Scientist: The target is the transcriptional activator protein CopR from Mesorhizobium, possibly just one domain of it.

Target sequence: MSNGAVLVVEDETMILLDLESALEEAGFEVVSAGNAADAMALFDADPAKFKALLSDIRLGPGPSGWEIARHVRQANITIPIVYISGDSAGQWGVEGVPNSIMITKPFFLPQVITAISTLLNQQTLLEPPTG

Starting minibinder: SYKKYLIKILKKYAKELKKIIDNASPKEKKSKAYKRAKRYLRAVNRYFKKHPKIEDLDIDELEELKDKIDKFFESQ

Structure prediction before any mutation:
Amino acid sequence: MSNGAVLVVEDETMILLDLESALEEAGFEVVSAGNAADAMALFDADPAKFKALLSDIRLGPGPSGWEIARHVRQANITIPIVYISGDSAGQWGVEGVPNSIMITKPFFLPQVITAISTLLNQQTLLEPPTG
Amino acid sequence: SYKKYLIKILKKYAKELKKIIDNASPKEKKSKAYKRAKRYLRAVNRYFKKHPKIEDLDIDELEELKDKIDKFFESQ
Repeated sequence: MSNGAVLVVEDETMILLDLESALEEAGFEVVSAGNAADAMALFDADPAKFKALLSDIRLGPGPSGWEIARHVRQANITIPIVYISGDSAGQWGVEGVPNSIMITKPFFLPQVITAISTLLNQQTLLEPPTG
Repeated sequence: SYKKYLIKILKKYAKELKKIIDNASPKEKKSKAYKRAKRYLRAVNRYFKKHPKIEDLDIDELEELKDKIDKFFESQ
């Protein structure tokens, strides 16, 4: 896996632990947050650190995963974004950022790895190395 | 009670994980063991912060978290 960290945002502690574990075992560096405010603060402190966002849409009080994704895309317009949704799949067409993936609950952890890898590969094809 | 026992063990584990993290050399900070220690410490701290009342703590989740950390310590 290339440089940079995946920012993982999930308010349910055991789900977040499972996501962190699966991503780290797949070779990703992970930075995680339990709510949107913490996620945005981590991103804003070092935007260049992050190569992907993985976020649940509903995060309890405060901003949703929709807002996090838009915020992150303002700094990096091609950053891979994967949403996890329980009941917001119908909103993806209106609320989702372009070229993102949505995974519906219940999901399997390999779906998450596949989604992030797919978007990273697409980003690489759009920005081939010069050399 | 059994729940209080699990809480006591997990708090002890948090202290042990913190020692691993604080004492790690620069080389050790690149290891899978260091990354796992940080991950488990975060999970324990987040879980107790989100569920400050003992009645809100779920025995099955406490056991699952304890079992994961048990296996981590056994593998070291």

Colleague: Every structure and binding outcome here is computed rather than measured.

Scientist: The first round changes the binder's third helix: R to A at position 39 and A to G at 43. R39 lies against the target's L17, E20, S21 and E24, hydrogen-bonding to S21 and salt-bridging to E24, while A43 touches L17. Does predicted binding improve?

Colleague: No, it regresses sharply, and no reliable bound arrangement emerges. Alanine lacks arginine's reach and charge, and glycine may loosen the helix, so either could be responsible. The starting design remains our template.

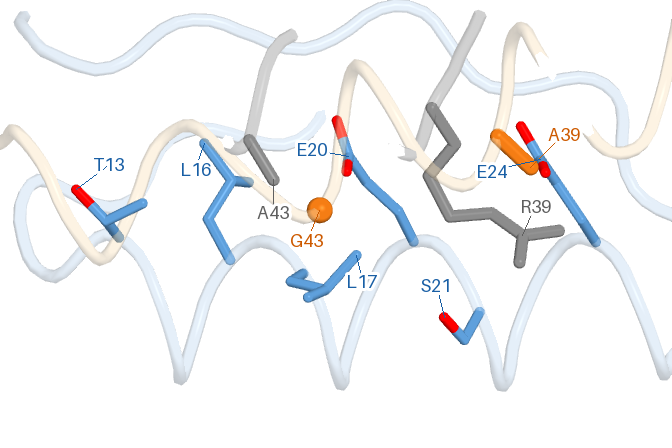
R to A at 39 and A to G at 43 on the earlier pose, near target L17, S21 and E24, with old side chains gray, new ones orange and target residues blue. Each close-up shows one of several predicted models, with close polar atoms joined by dashes; the discussion ignores those that don't recur across predictions.

Scientist: How would binding shift with L to Y at 41 and K to V at 68? L41 has no lasting target contact. K68, in the fourth helix, rests on the target's M14 and L17 and pairs with D18.

Colleague: It would likely weaken greatly, with no convincing complex. Valine is short and cannot pair with D18, though the tyrosine may also hurt.

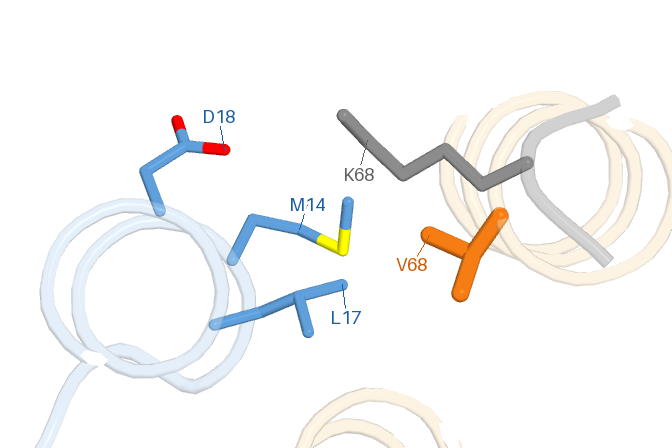
K to V at 68 on the earlier pose, near target M14, L17 and D18.

Scientist: Is binding impaired by R to V at 42 and E to K at 61? R42 salt-bridges to the target's E20, and E61 sits against its M14.

Colleague: Yes, it is predicted to suffer. V42 makes no stable contact, and K61 only grazes target E12. The binder's R39 also loses its hydrogen bond to S21, and R46 its contacts with L16 and E20, suggesting the disturbance spreads to neighbours.

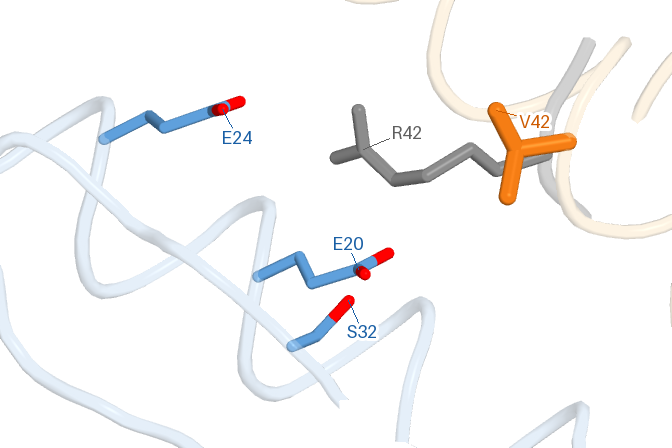
R to V at 42, with target E20, E24 and S32.

Scientist: Next is Y to V at 40 and R to T at 42, the partner of target E20. Y40 covers the target's L17. Is that an improvement?

Colleague: No, a large predicted regression, without a dependable placement. Both replacements are shorter and beta-branched, which helices tolerate poorly, so packing, charge pairing and helix stability could all suffer.

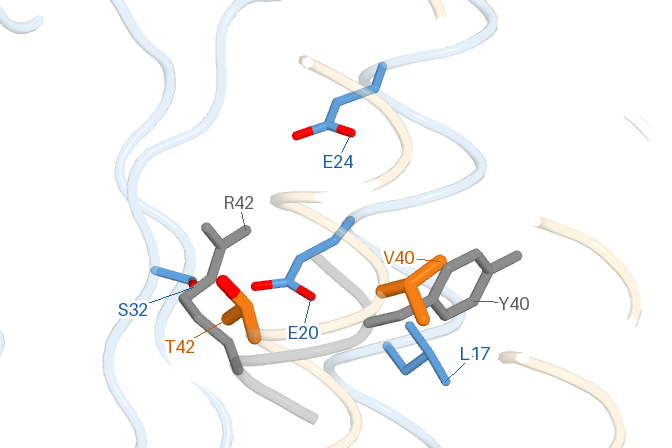
Y to V at 40 and R to T at 42 on the earlier pose, near target L17 and E20.

Scientist: How would binding respond to L to Y at 41, the position without steady contact, plus R to K at 42, opposite target E20?

Colleague: It would likely weaken. Neither new residue holds on to the target. Lysine keeps the charge but is shorter, which may make E20 harder to reach, although the tyrosine's effect is mixed in.

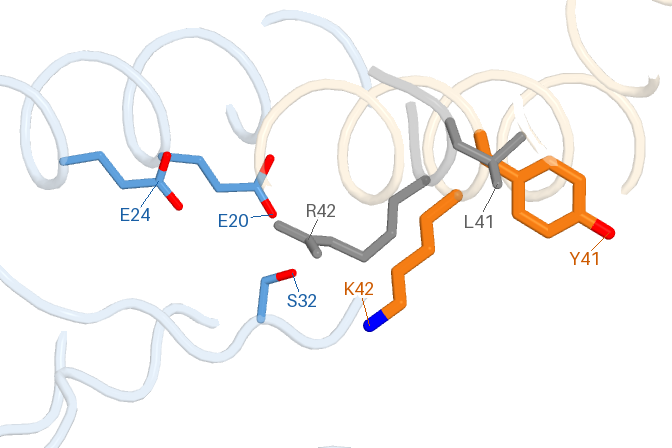
R to K at 42 and L to Y at 41, with target E20, E24 and S32.

Scientist: Does R to Q at both 39 and 42 impair binding? These arginines pair with the target's E24 and E20, respectively.

Colleague: Yes, severely in the prediction, which yields no trustworthy complex. Glutamine can hydrogen-bond but is neutral, and this acidic target helix probably needs positive partners.

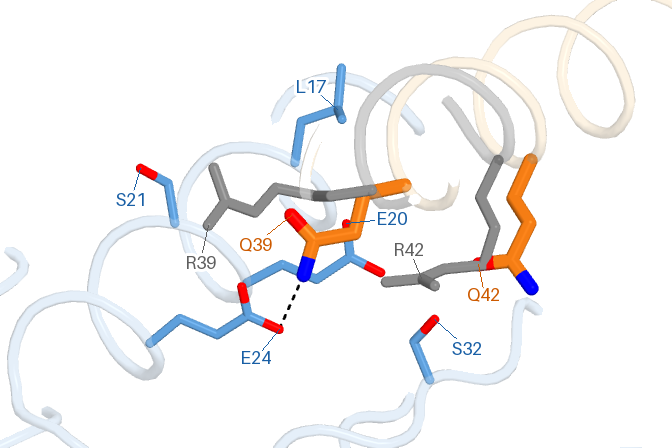
R to Q at 39 and 42, with target L17, E20, S21 and E24.

Scientist: Now the binder takes A to K at 33 and E to N at 61. Its A33 has no regular contact, and E61 touches target M14. Does that improve binding?

Colleague: Yes, a predicted improvement, and this becomes the template. K33 stays off the target, N61 still touches M14, and R39 gains a salt bridge to target E25. Both substitutions make the binder more positive, which may suit the acidic surface, but neither can be credited alone.

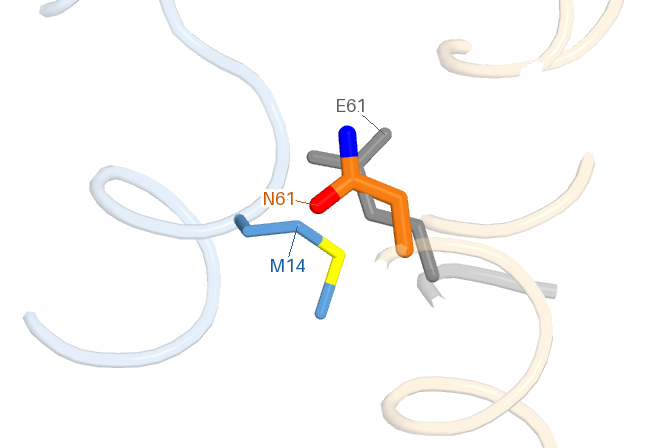
E to N at 61, beside target M14.

Scientist: How would binding shift with R to H at 36 and R to K at 42? R36 brushes the target's E25, and R42 pairs with E20.

Colleague: It would likely weaken a great deal. Yet H36 hydrogen-bonds to E25, and this time K42 keeps the E20 salt bridge. The contacts don't explain the drop, and the template stays.

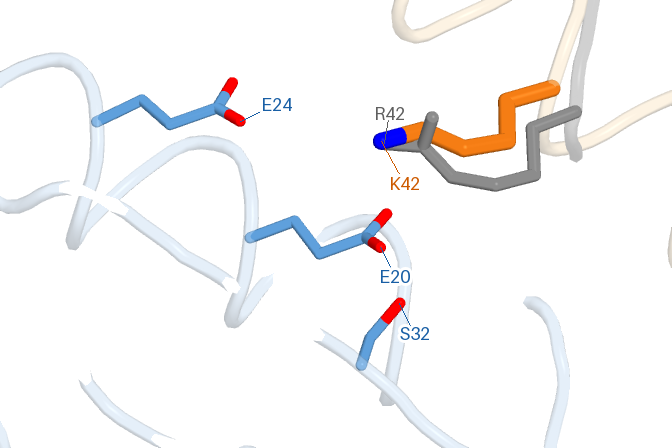
R to K at 42, with target E20, E24 and S32.

Scientist: Is binding impaired by R to F at 46 and E to L at 64? R46 rests on the target's L16, pairs with E20 and hydrogen-bonds to S32 in a strand. E64 touches M14, close to the like-charged D18.

Colleague: Yes, heavily, the predictions say. F46 merely skims target T13, L64 still meets M14, and the binder's R39 loses touch with S21 and E25. Losing the polar links at 46 probably outweighs any relief from repulsion at 64.

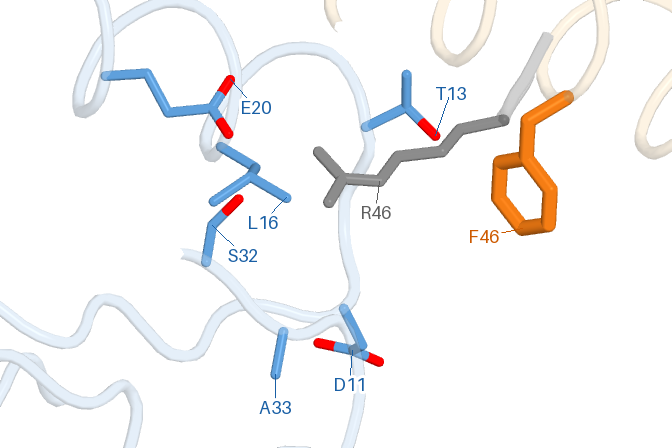
R to F at 46, with target T13, L16, E20 and S32.

Scientist: Do R to K at 46 and Y to K at 47 improve things? R46 links the target's E20 and S32, and Y47 lies on its T13.

Colleague: No, predicted binding falls steeply, with no credible docking. Lysine lacks both arginine's forked hydrogen-bonding group and tyrosine's ring, so extra positive charge apparently isn't enough.

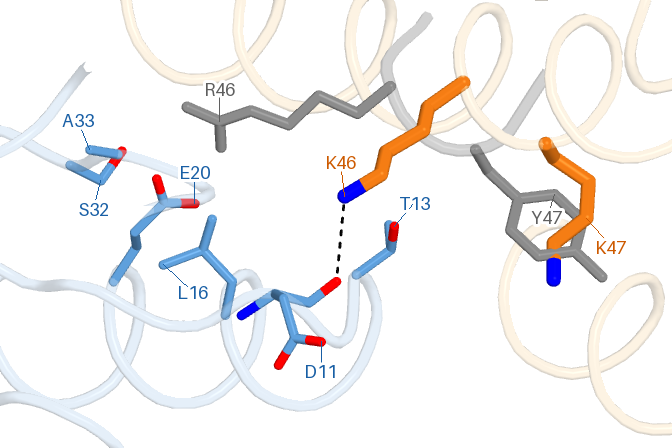
R to K at 46 and Y to K at 47, near target T13, E20 and S32.

Scientist: What about R to W at 39 and L to W at 65? In this template R39 spans the target's L17 to E25, pairing with E24 and E25, and L65 touches M14. How would binding shift?

Colleague: It would likely be much weaker, and the binder finds no settled placement. Tryptophan cannot form those salt bridges, and the bulky rings may crowd the interface.

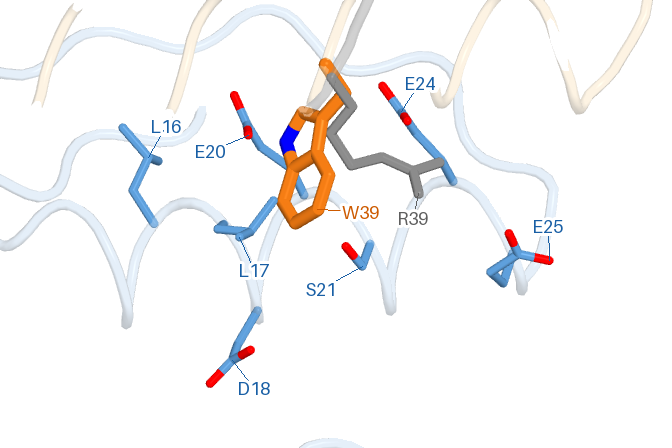
R to W at 39 on the earlier pose, near target L17, E24 and E25.

Scientist: Is binding impaired by R to Y at 46 and Y to L at 47? That replaces the residues touching the target's L16, E20, S32 and T13.

Colleague: No, it is predicted to be roughly preserved, so the template stays. Y46 hydrogen-bonds to the backbone of target D11 and takes over T13, which L47 leaves. The binder's R36 gains a salt bridge to E24 and R42 packs against L16, while R39 loses S21, E24 packing and the E25 bridge. These trades may balance, with tyrosine's hydroxyl offering a bond that phenylalanine could not.

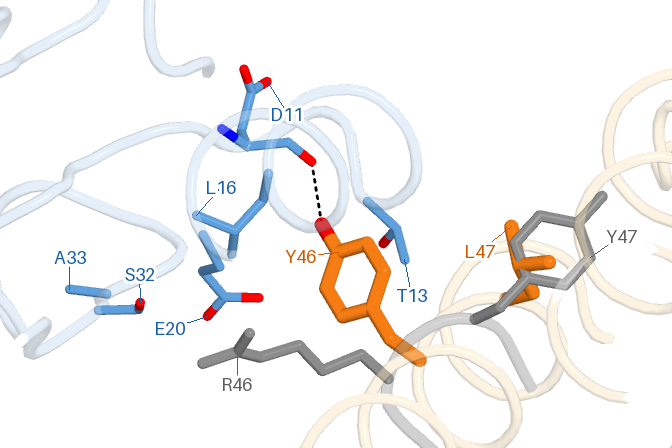
R to Y at 46 and Y to L at 47, near target D11 and T13.

Scientist: Then I to T at 9, in the first helix, and E to A at 74, in the fourth. Neither has a steady target contact. Is this an improvement?

Colleague: Yes, binding is predicted to improve, and both enter the template. Neither new residue engages the target, so contacts don't account for it. Removing a negative charge or subtly adjusting the fold might help.

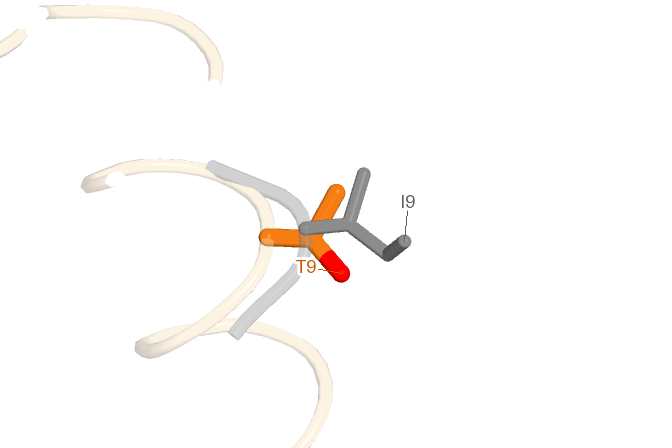
I to T at 9, with no target residue near enough to be drawn.

Scientist: How would binding shift with K to E at 35 and R to E at 39? K35 grazes the target's E24, and R39 pairs with E24 and E25.

Colleague: It would likely weaken drastically, with no believable complex. Both reversals put acids opposite acids, presumably turning attraction into repulsion.

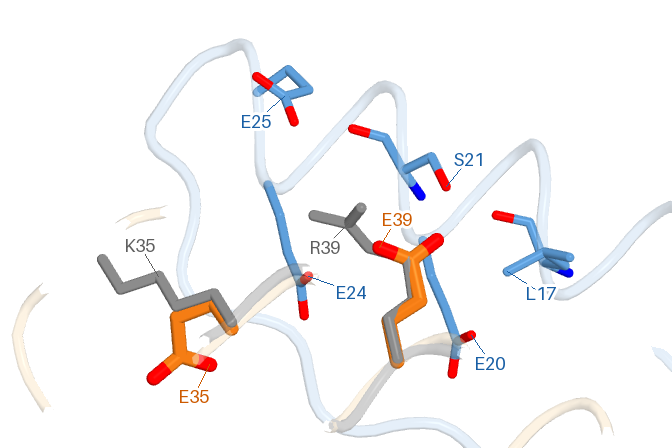
K to E at 35 and R to E at 39 on the earlier pose, near target E20, E24 and E25.

Scientist: Do R to I at 36 and L to S at 57 impair binding? R36 now salt-bridges to the target's E25, while L57 has no consistent contact.

Colleague: Not at all; predicted binding is enhanced, and this is the new template. Neither I36 nor S57 holds a target contact, leaving the gain unexplained. The bridge from 36 appears dispensable.

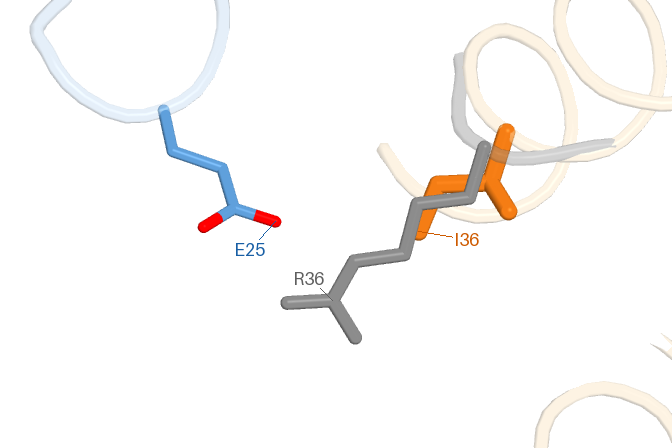
R to I at 36, near target E25.

Scientist: Does A to Y at 43 with K to Y at 50 improve binding? A43 touches the target's L17, and K50 bonds to both the backbone and the acidic side chain of D11.

Colleague: No, a predicted regression, and the binder shifts. Y43 meets target L17, D18 and S21, hydrogen-bonding to D18. Y50 meets L16, L17 and E20, hydrogen-bonding to E20. The binder's R46 now pairs with E24, Y47 touches L17 and H51 bonds to T13, but R39 no longer packs against L17, E20 or E24. The larger rings probably force a less favorable fit despite the new contacts.

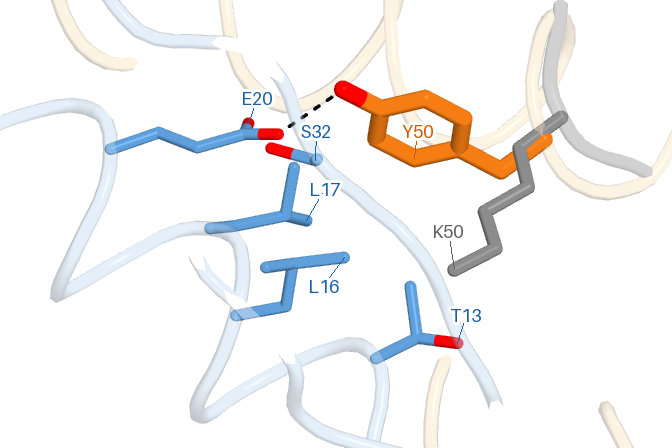
K to Y at 50, with the old binder laid onto the new pose, near target L16, L17 and E20.

Scientist: How would binding shift with R to M at both 39 and 46? R39 bonds to the target's S21 and E24, and R46 to E20 and S32, alongside their packing.

Colleague: It would likely weaken greatly. M39 still lies on target L17 and E20, and M46 meets D11, T13, L16 and G34. However, the arginines' polar bonds vanish, as does the bridge from binder K68 to D18. Packing alone seems a poor replacement.

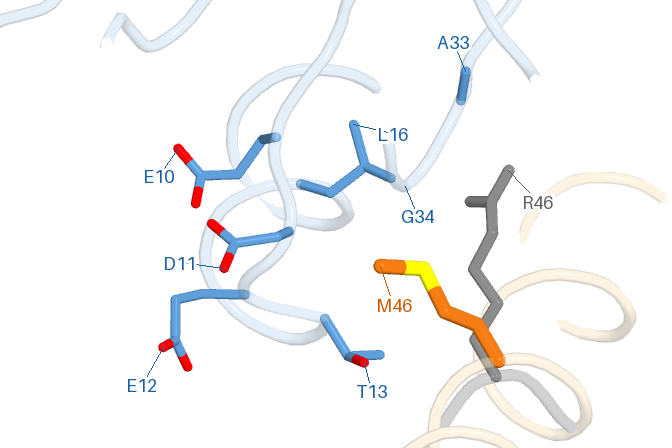
R to M at 46, with target D11, T13, L16 and G34.

Scientist: Which design comes out best, and what does this target want?

Colleague: The best carries I to T at 9, A to K at 33, R to I at 36, L to S at 57, E to N at 61 and E to A at 74. It has a confidently modelled interface and is predicted to bind far better than the start.

Final sequence: SYKKYLIKTLKKYAKELKKIIDNASPKEKKSKKYKIAKRYLRAVNRYFKKHPKIEDSDIDNLEELKDKIDKFFASQ

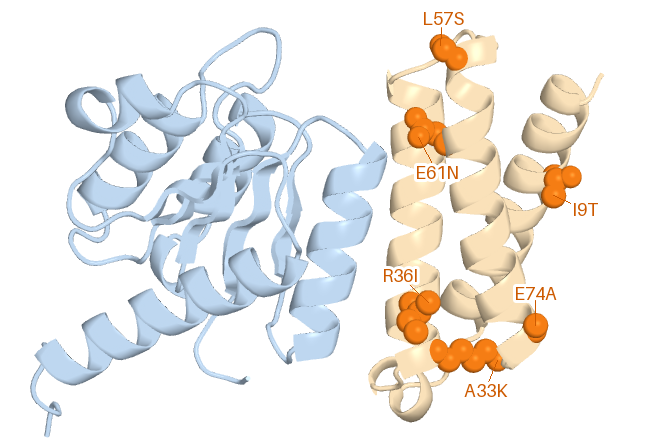
The final complex, with the target pale blue, the binder pale orange and side chains that differ from the start as orange spheres.

Colleague: The predictions favor long, positive side chains against the target's acids: binder R39 for E24 and S21, R42 for E20, R46 for E20 and S32, K50 for D11 and K68 for D18. Every variant replacing R39 or R42 fares worse, while tyrosine at 46 is tolerated alongside leucine at 47.

Between those charges, they favor the binder's aromatic Y40 and small A43 over target L17, Y47 on T13, and N61, E64 and L65 around M14. They argue against acids facing the target's glutamates, neutral residues or lysine replacing the central arginines, and bulky rings at 39, 43 or 50. Substitutions always come in pairs, so these individual preferences are inferences. The predicted gains come from changes at or beyond the interface's edge that leave its central residues intact.